# Editing a minibinder against bacterial ribosomal protein uS8

The target was bacterial small ribosomal subunit protein uS8: MVMTDPIADFLTRVRNANTVYHDKVEAPASNVKKAIAEILKQEGYIKDYESVEDGKQGIIRLYLKYGANKQRVITGLKRISKPGLRVYAKKDQIPRVLGGLGIAIVSTSKGIMTDKQARQSGLGGEVICYVW

The starting minibinder was: DLVEELEELAEKMEDYYAFQIAIAAAIYESIRENKVSEKFLRKFYKAVKDFRDFIEREAKEEKDEEYAKDLRRLVRLLDRMLEKVEEMIKEAQ

Predicted complex (target, then binder):
Amino acid sequence: MVMTDPIADFLTRVRNANTVYHDKVEAPASNVKKAIAEILKQEGYIKDYESVEDGKQGIIRLYLKYGANKQRVITGLKRISKPGLRVYAKKDQIPRVLGGLGIAIVSTSKGIMTDKQARQSGLGGEVICYVW
Amino acid sequence: DLVEELEELAEKMEDYYAFQIAIAAAIYESIRENKVSEKFLRKFYKAVKDFRDFIEREAKEEKDEEYAKDLRRLVRLLDRMLEKVEEMIKEAQ
């Protein structure tokens, strides 16, 4: 059966590994997954990630991050399954529920970025997922 | 169900409000099903409260009576969410 939502599969693998406190999680590599992993690293949700050669399209491996007392750094992940809400930079005065709690990862004409980056660049786009 | 009511109401809202409602509902559903730290719960409470207060001010200034009614309903739903989060905070102590 052909995978119909590879991003949902990726996020499910991350969520499952995080729930049971695994040190790492692997998925078939793709440019979108690498971009998501880079954002997760930059935002402090994971320790690191790497591409691993497997003789095919490759594997992306994420090194998961936990705090003291087995505290999860990633509290939750949500895949957006429909064409997403647009992120608009000119709404600065409106309180953002996700503010200091987490991030939205969005796909824009200039690439995959956080909702904050999209607003700062004046870009709209489709929300891929929320992380908190 | 609070999440269902919020999602239904979000379909009547302008895009930015709908976005905030969707995020709040998603986080609320997650923390209802999984334990999180007291620190996270307090941050979430604050974020929802700020949005709720903003919507309350918008409802008072809204000239379209039907939309103002929807905004006031949103405030009530967010207040219900805040009550539930407050209970979770007490349980985490």

All structures and binding effects here are computed predictions, plausible but unmeasured.

## 1. I27V and F54A

Binder Ile27 rested against target Trp132, and binder Phe54 against target Ile94 and Pro95. With both shortened, predicted engagement was comparable to that of the starting design, which remained the incumbent. Valine still reached the tryptophan while alanine lost contact, suggesting the phenyl ring contributed little.

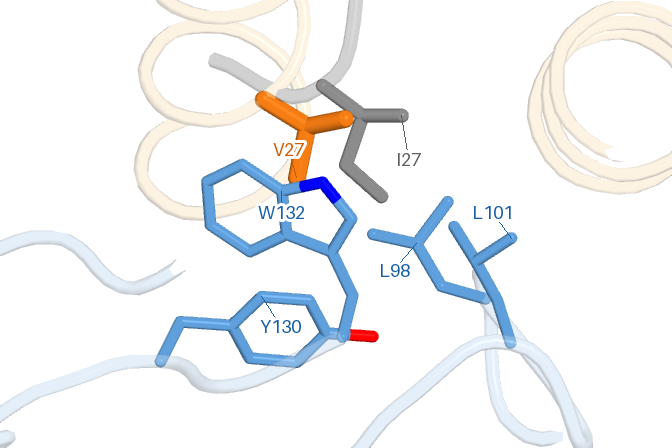
I27V near target Tyr130 and Trp132, with the old side chain gray, the new one orange and target residues blue. The close-ups each come from a single predicted structure, whose polar contacts are dashed; the text counts only contacts that most of the models share.

## 2. F44L and F54N

Binder Phe44 touched target Leu101, while binder Phe54 met target Ile94 and Pro95. The model suggested that these edits left recognition about the same. The binder shifted and asparagine made no lasting contact, but leucine, also hydrophobic, kept the Leu101 contact.

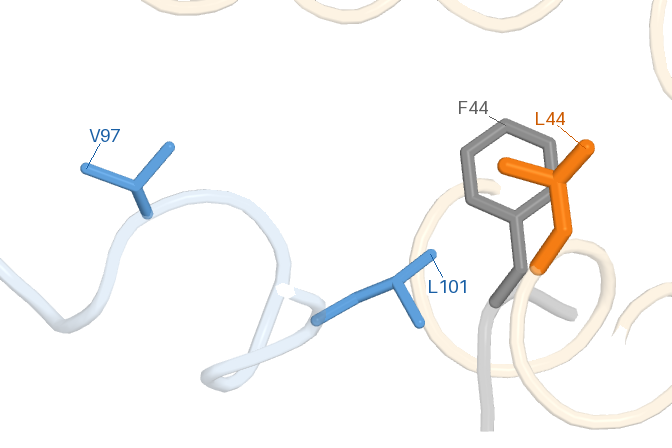
F44L beside target Val97 and Leu101.

## 3. Q20R and S37Q

Binder Gln20 hydrogen-bonded to the backbone of target Val97, and binder Ser37 grazed target Gln71. By the model's account, the edits likely had little effect on binding. Arginine lost the bond while the new glutamine settled against Gln71, possibly an even trade.

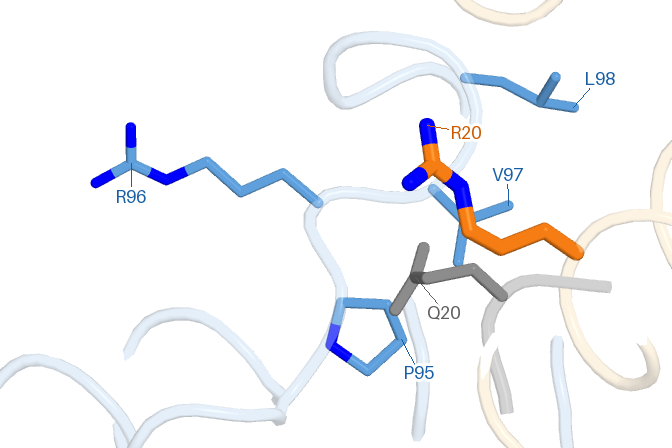
Q20R beside target Pro95, Arg96, Val97 and Leu98.

## 4. F51H

Binder Phe51, in the third helix, leaned on target Val97. With histidine there, predicted binding held steady. The more polar ring lost contact and the binder shifted, so this contact also seemed dispensable.

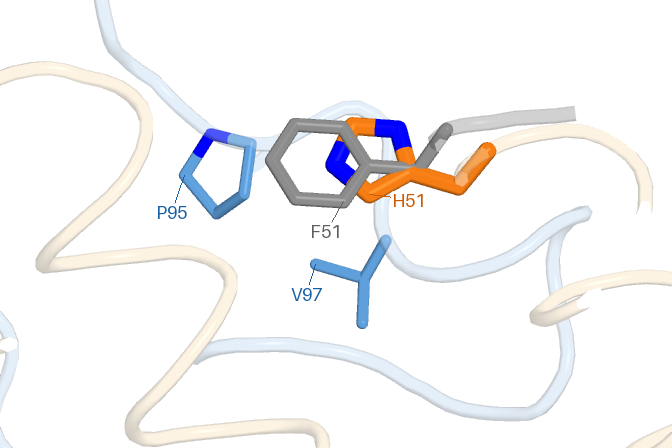
F51H near target Pro95 and Val97.

## 5. I23W and K43H

Binder Ile23 sat against target Val97, Leu98 and Tyr130, and binder Lys43 against target Leu101. Predicted engagement fell below the incumbent's, and the variant could not be placed reliably. Tryptophan may have been too bulky, although either edit could have been responsible.

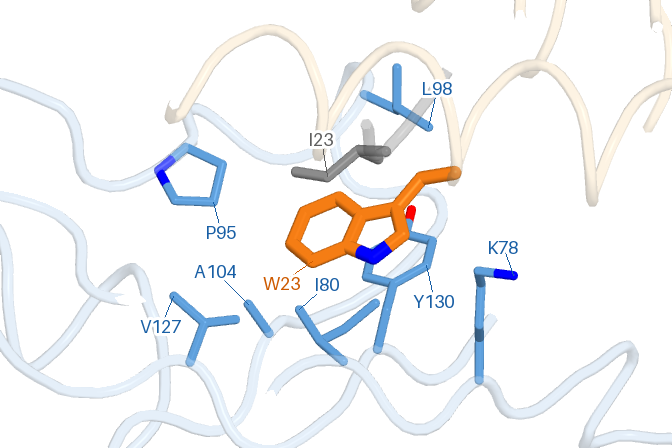
I23W among target Ile80, Leu98, Val127 and Tyr130.

## 6. I27V and F54V

Valine replaced both binder Ile27, beside target Trp132, and binder Phe54, beside target Ile94 and Pro95. Modelled recognition was essentially unchanged. Binder Val27 touched target Leu101, Tyr130 and Trp132, while position 54 again lost contact at no evident cost.

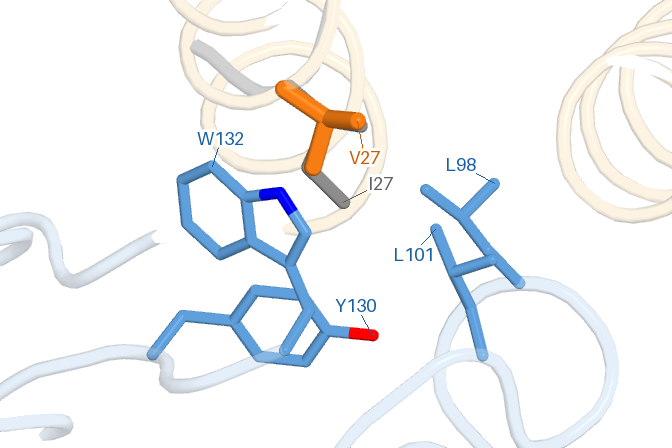
I27V with target Leu98, Leu101, Tyr130 and Trp132.

## 7. F44P and A47G

In the binder's third helix, Phe44 touched target Leu101 and Ala47 touched target Val97. According to the model, these edits likely diminished binding. No dependable bound arrangement emerged. Proline and glycine both tend to destabilize helices, so the damage may have been structural.

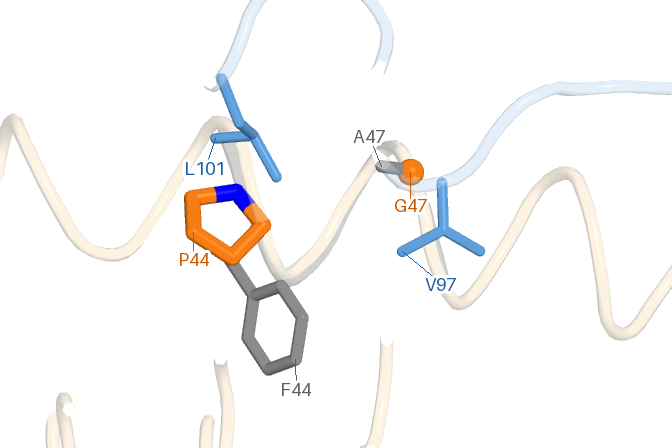
F44P and A47G overlaid on the incumbent's pose, near target Val97 and Leu101.

## 8. D15S and V36Y

Binder Asp15 only brushed target Tyr88, as binder loop residue Val36 did target Thr75. Predicted binding was higher, and this variant became the incumbent. Serine nestled against Tyr88, while the new tyrosine lay against Thr75 and hydrogen-bonded to target Trp132. Its reach and hydroxyl plausibly helped, though the edits were not separated here.

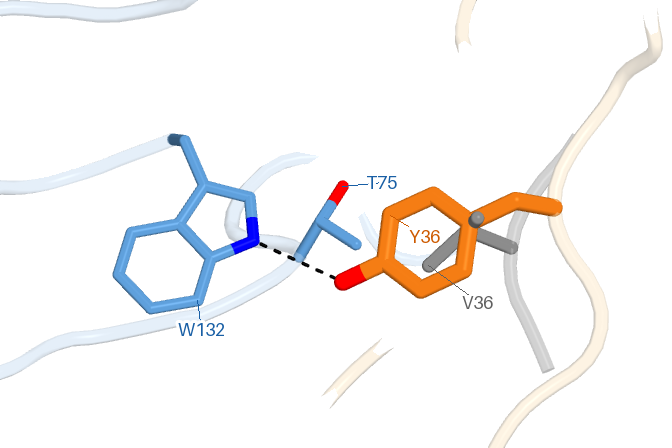
V36Y beside target Thr75 and Trp132.

## 9. A26F and V48M

Binder Ala26 fitted against target Lys78 and Trp132, while binder Val48 skimmed target Leu98. Enlarging both sharply reduced predicted engagement. The model found no convincing placement, perhaps because the larger side chains crowded the interface or the binder's own core.

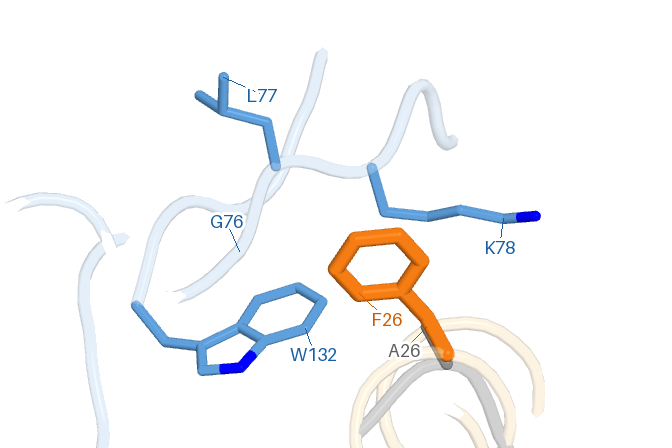
A26F overlaid on the incumbent's pose, near target Lys78 and Trp132.

## 10. Y16E and I27V

Binder Tyr16 contacted target Gln93, and binder Ile27 contacted target Trp132. The model suggested enhanced recognition, and both edits were kept. Glutamate only grazed Gln93, while valine touched target Tyr130 as well as Trp132. Earlier variants carrying I27V had been neutral, which hints at Y16E without isolating it. Negative charge might suit this lysine-rich stretch of the target.

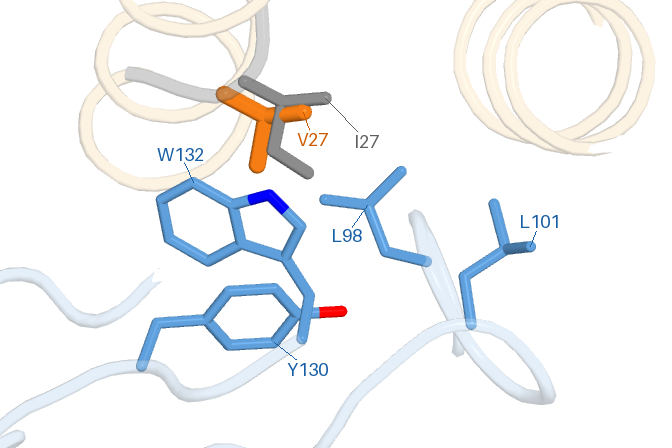
I27V amid target Leu98, Leu101, Tyr130 and Trp132.

## 11. V27E and F40H

Binder Val27 lay against target Tyr130 and Trp132, and binder Phe40 against target Leu101 and Trp132. The edits were predicted to weaken binding greatly, and no reliable complex emerged. A carboxylate and a polar ring probably suited this hydrophobic patch poorly.

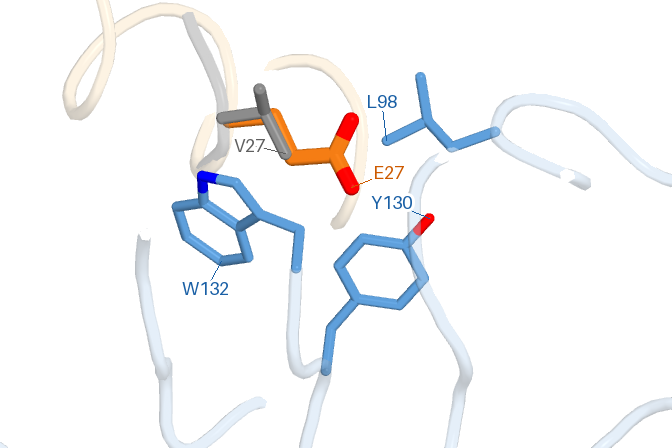
V27E overlaid on the incumbent's pose, near target Leu98, Tyr130 and Trp132.

## 12. Q20M and K43Y

Binder Gln20 now hydrogen-bonded to the target's Gln93 backbone and touched its Pro95 and Val97. Binder Lys43 brushed target Gly100 and Leu101. Expected binding was lower for this variant. Methionine met target Val97 and Leu98, while tyrosine touched Leu101 and bonded to the target's Gly99 backbone. Losing glutamine's hydrogen bond may have outweighed those gains.

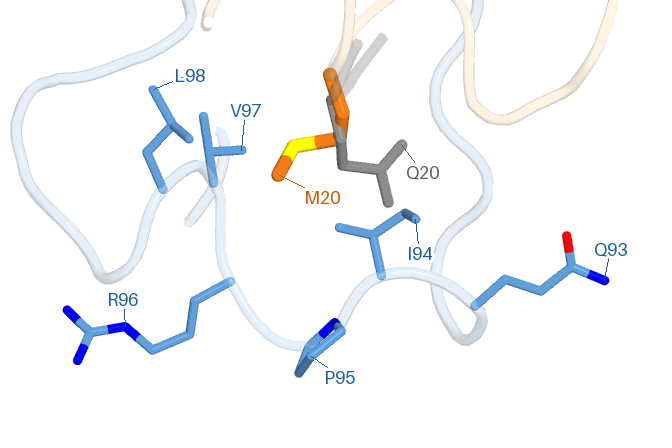
Q20M along the target loop from Gln93 to Leu98.

## 13. E16K and I23W

Binder Glu16 lightly touched target Gln93, and binder Ile23 rested on target Leu98 and Tyr130. Predicted engagement dropped far below the incumbent's. Lysine reached target Asp92 and Gln93, and tryptophan added target Leu101 and Gly102, but binder Val27 lost Tyr130. Crowding, the charge reversal or both could have been responsible.

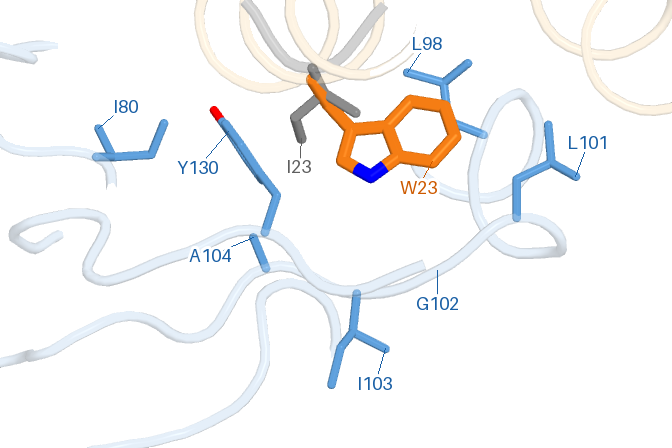
I23W among target Leu98, Leu101, Gly102 and Tyr130.

## 14. Y36S

Binder Tyr36 lay against target Thr75 and Trp132, hydrogen-bonding to the latter. The model suggested that serine hindered recognition. It held no stable contact, so this lone edit implied that a hydroxyl was insufficient without the ring's reach and surface.

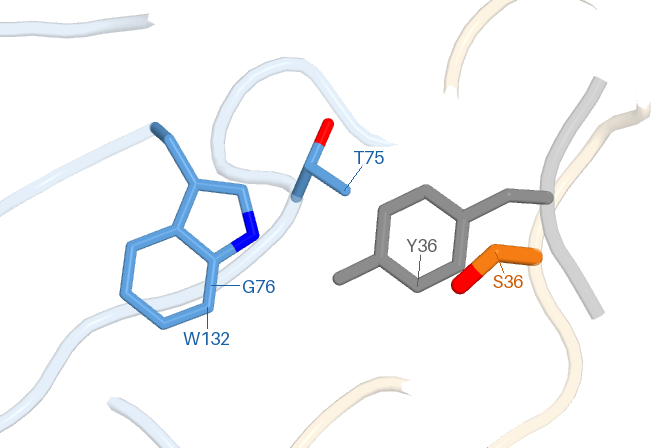
Y36S near target Thr75, Gly76 and Trp132.

## 15. E14P and F19V

Binder loop residue Glu14 had no lasting target contact, while binder Phe19 touched target Ala89, Ile94, Pro95 and Val127. By the model's account, the edits likely enhanced binding, and both were carried forward. Valine met target Leu85 and Val127, and binder Ser15 regained target Tyr88. The smaller side chain may have seated the helix better, or proline, which made no steady contact, may have stiffened the loop.

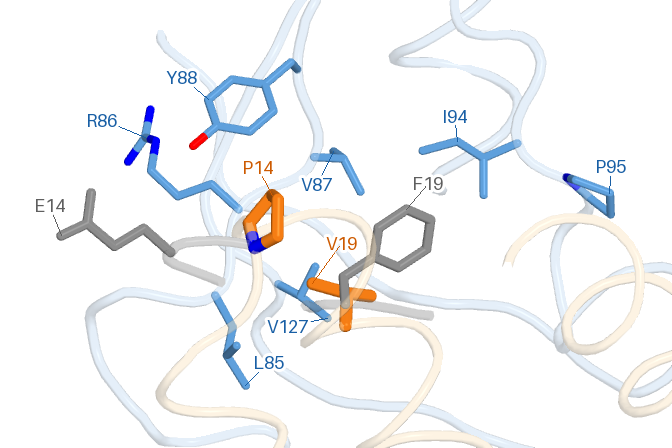
F19V and E14P with target Leu85, Tyr88, Ile94 and Val127.

## 16. S30D and I31V

Binder Ser30 touched target Trp132, while binder Ile31 had no regular partner on the target. Computed binding was higher, giving a new incumbent. The binder shifted, and its Ser15 bonded to the backbone of target Lys90. Valine stayed out of contact, while aspartate met target Lys78 and Trp132. Charge attraction was a plausible contributor, though neither edit was tried alone.

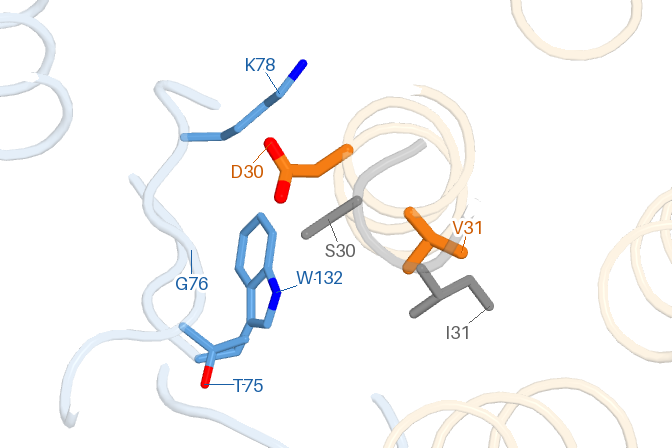
S30D and I31V near target Thr75, Lys78 and Trp132.

## 17. I23A

Binder Ile23 now contacted target Ile80, Val97, Leu98 and Tyr130. Alanine improved predicted engagement and was kept. It still touched Leu98 and Tyr130, and binder Val19 gained target Val97. Together with both tryptophan variants, this suggested that less bulk here let the helix sit more comfortably.

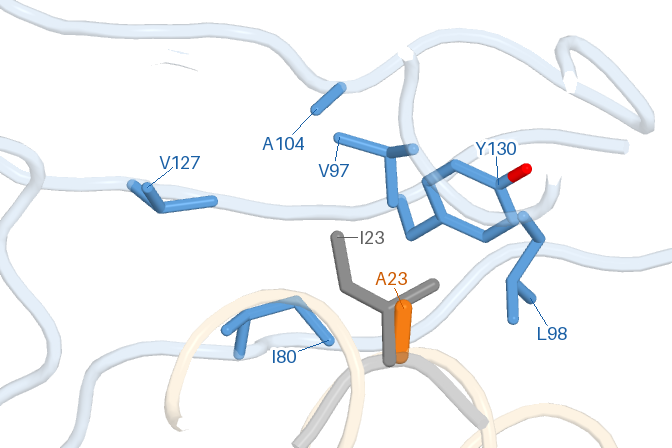
I23A among target Ile80, Val97, Leu98 and Tyr130.

## The final design and what uS8 wants

The best design came from variant 17 and was predicted to bind far better than the start. It carried E14P, D15S, Y16E, F19V, I23A, I27V, S30D, I31V and V36Y.

Its sequence was: DLVEELEELAEKMPSEYAVQIAAAAAVYEDVRENKYSEKFLRKFYKAVKDFRDFIEREAKEEKDEEYAKDLRRLVRLLDRMLEKVEEMIKEAQ

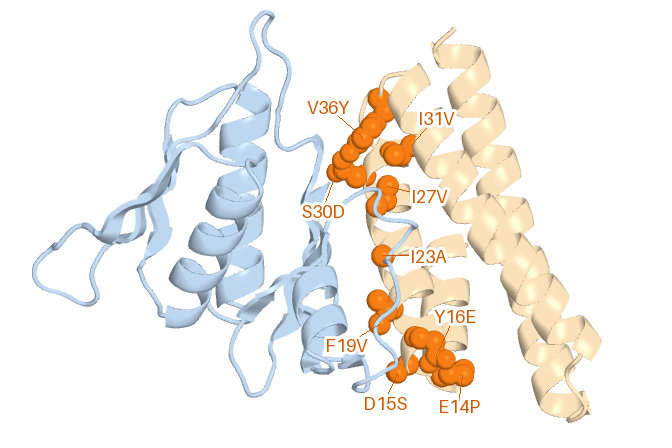
The final complex, with the target pale blue, the binder pale orange and side chains that differ from the start as orange spheres.

The predictions favored small hydrophobic side chains along the binder's second helix. Its Val19, Ala23, Ala26 and Val27 together covered target Lys78, Val97, Leu98, Val127, Tyr130 and Trp132. Larger groups fitted beside that helix: binder Tyr36 hydrogen-bonded to target Trp132, and binder Phe40 and Phe44 covered target Leu101. The clearest evidence, from single edits, supported alanine at 23 and tyrosine at 36.

Around this center, the favored design used polar side chains. Binder Ser15 bonded to the target backbone at Lys90, and binder Gln20 did so at Arg96 and Leu98. Binder Glu7, Glu29 and Asp30 formed salt bridges with target Lys82, Lys78 and Arg15, respectively. The binder's phenylalanines at 51 and 54 appeared to matter little.

The predictions argued against bulk at binder positions 23 and 26, polar groups at 27 and 40, lysine at 16, methionine at 20 and helix breakers in the third helix, although each of these warnings came from paired edits.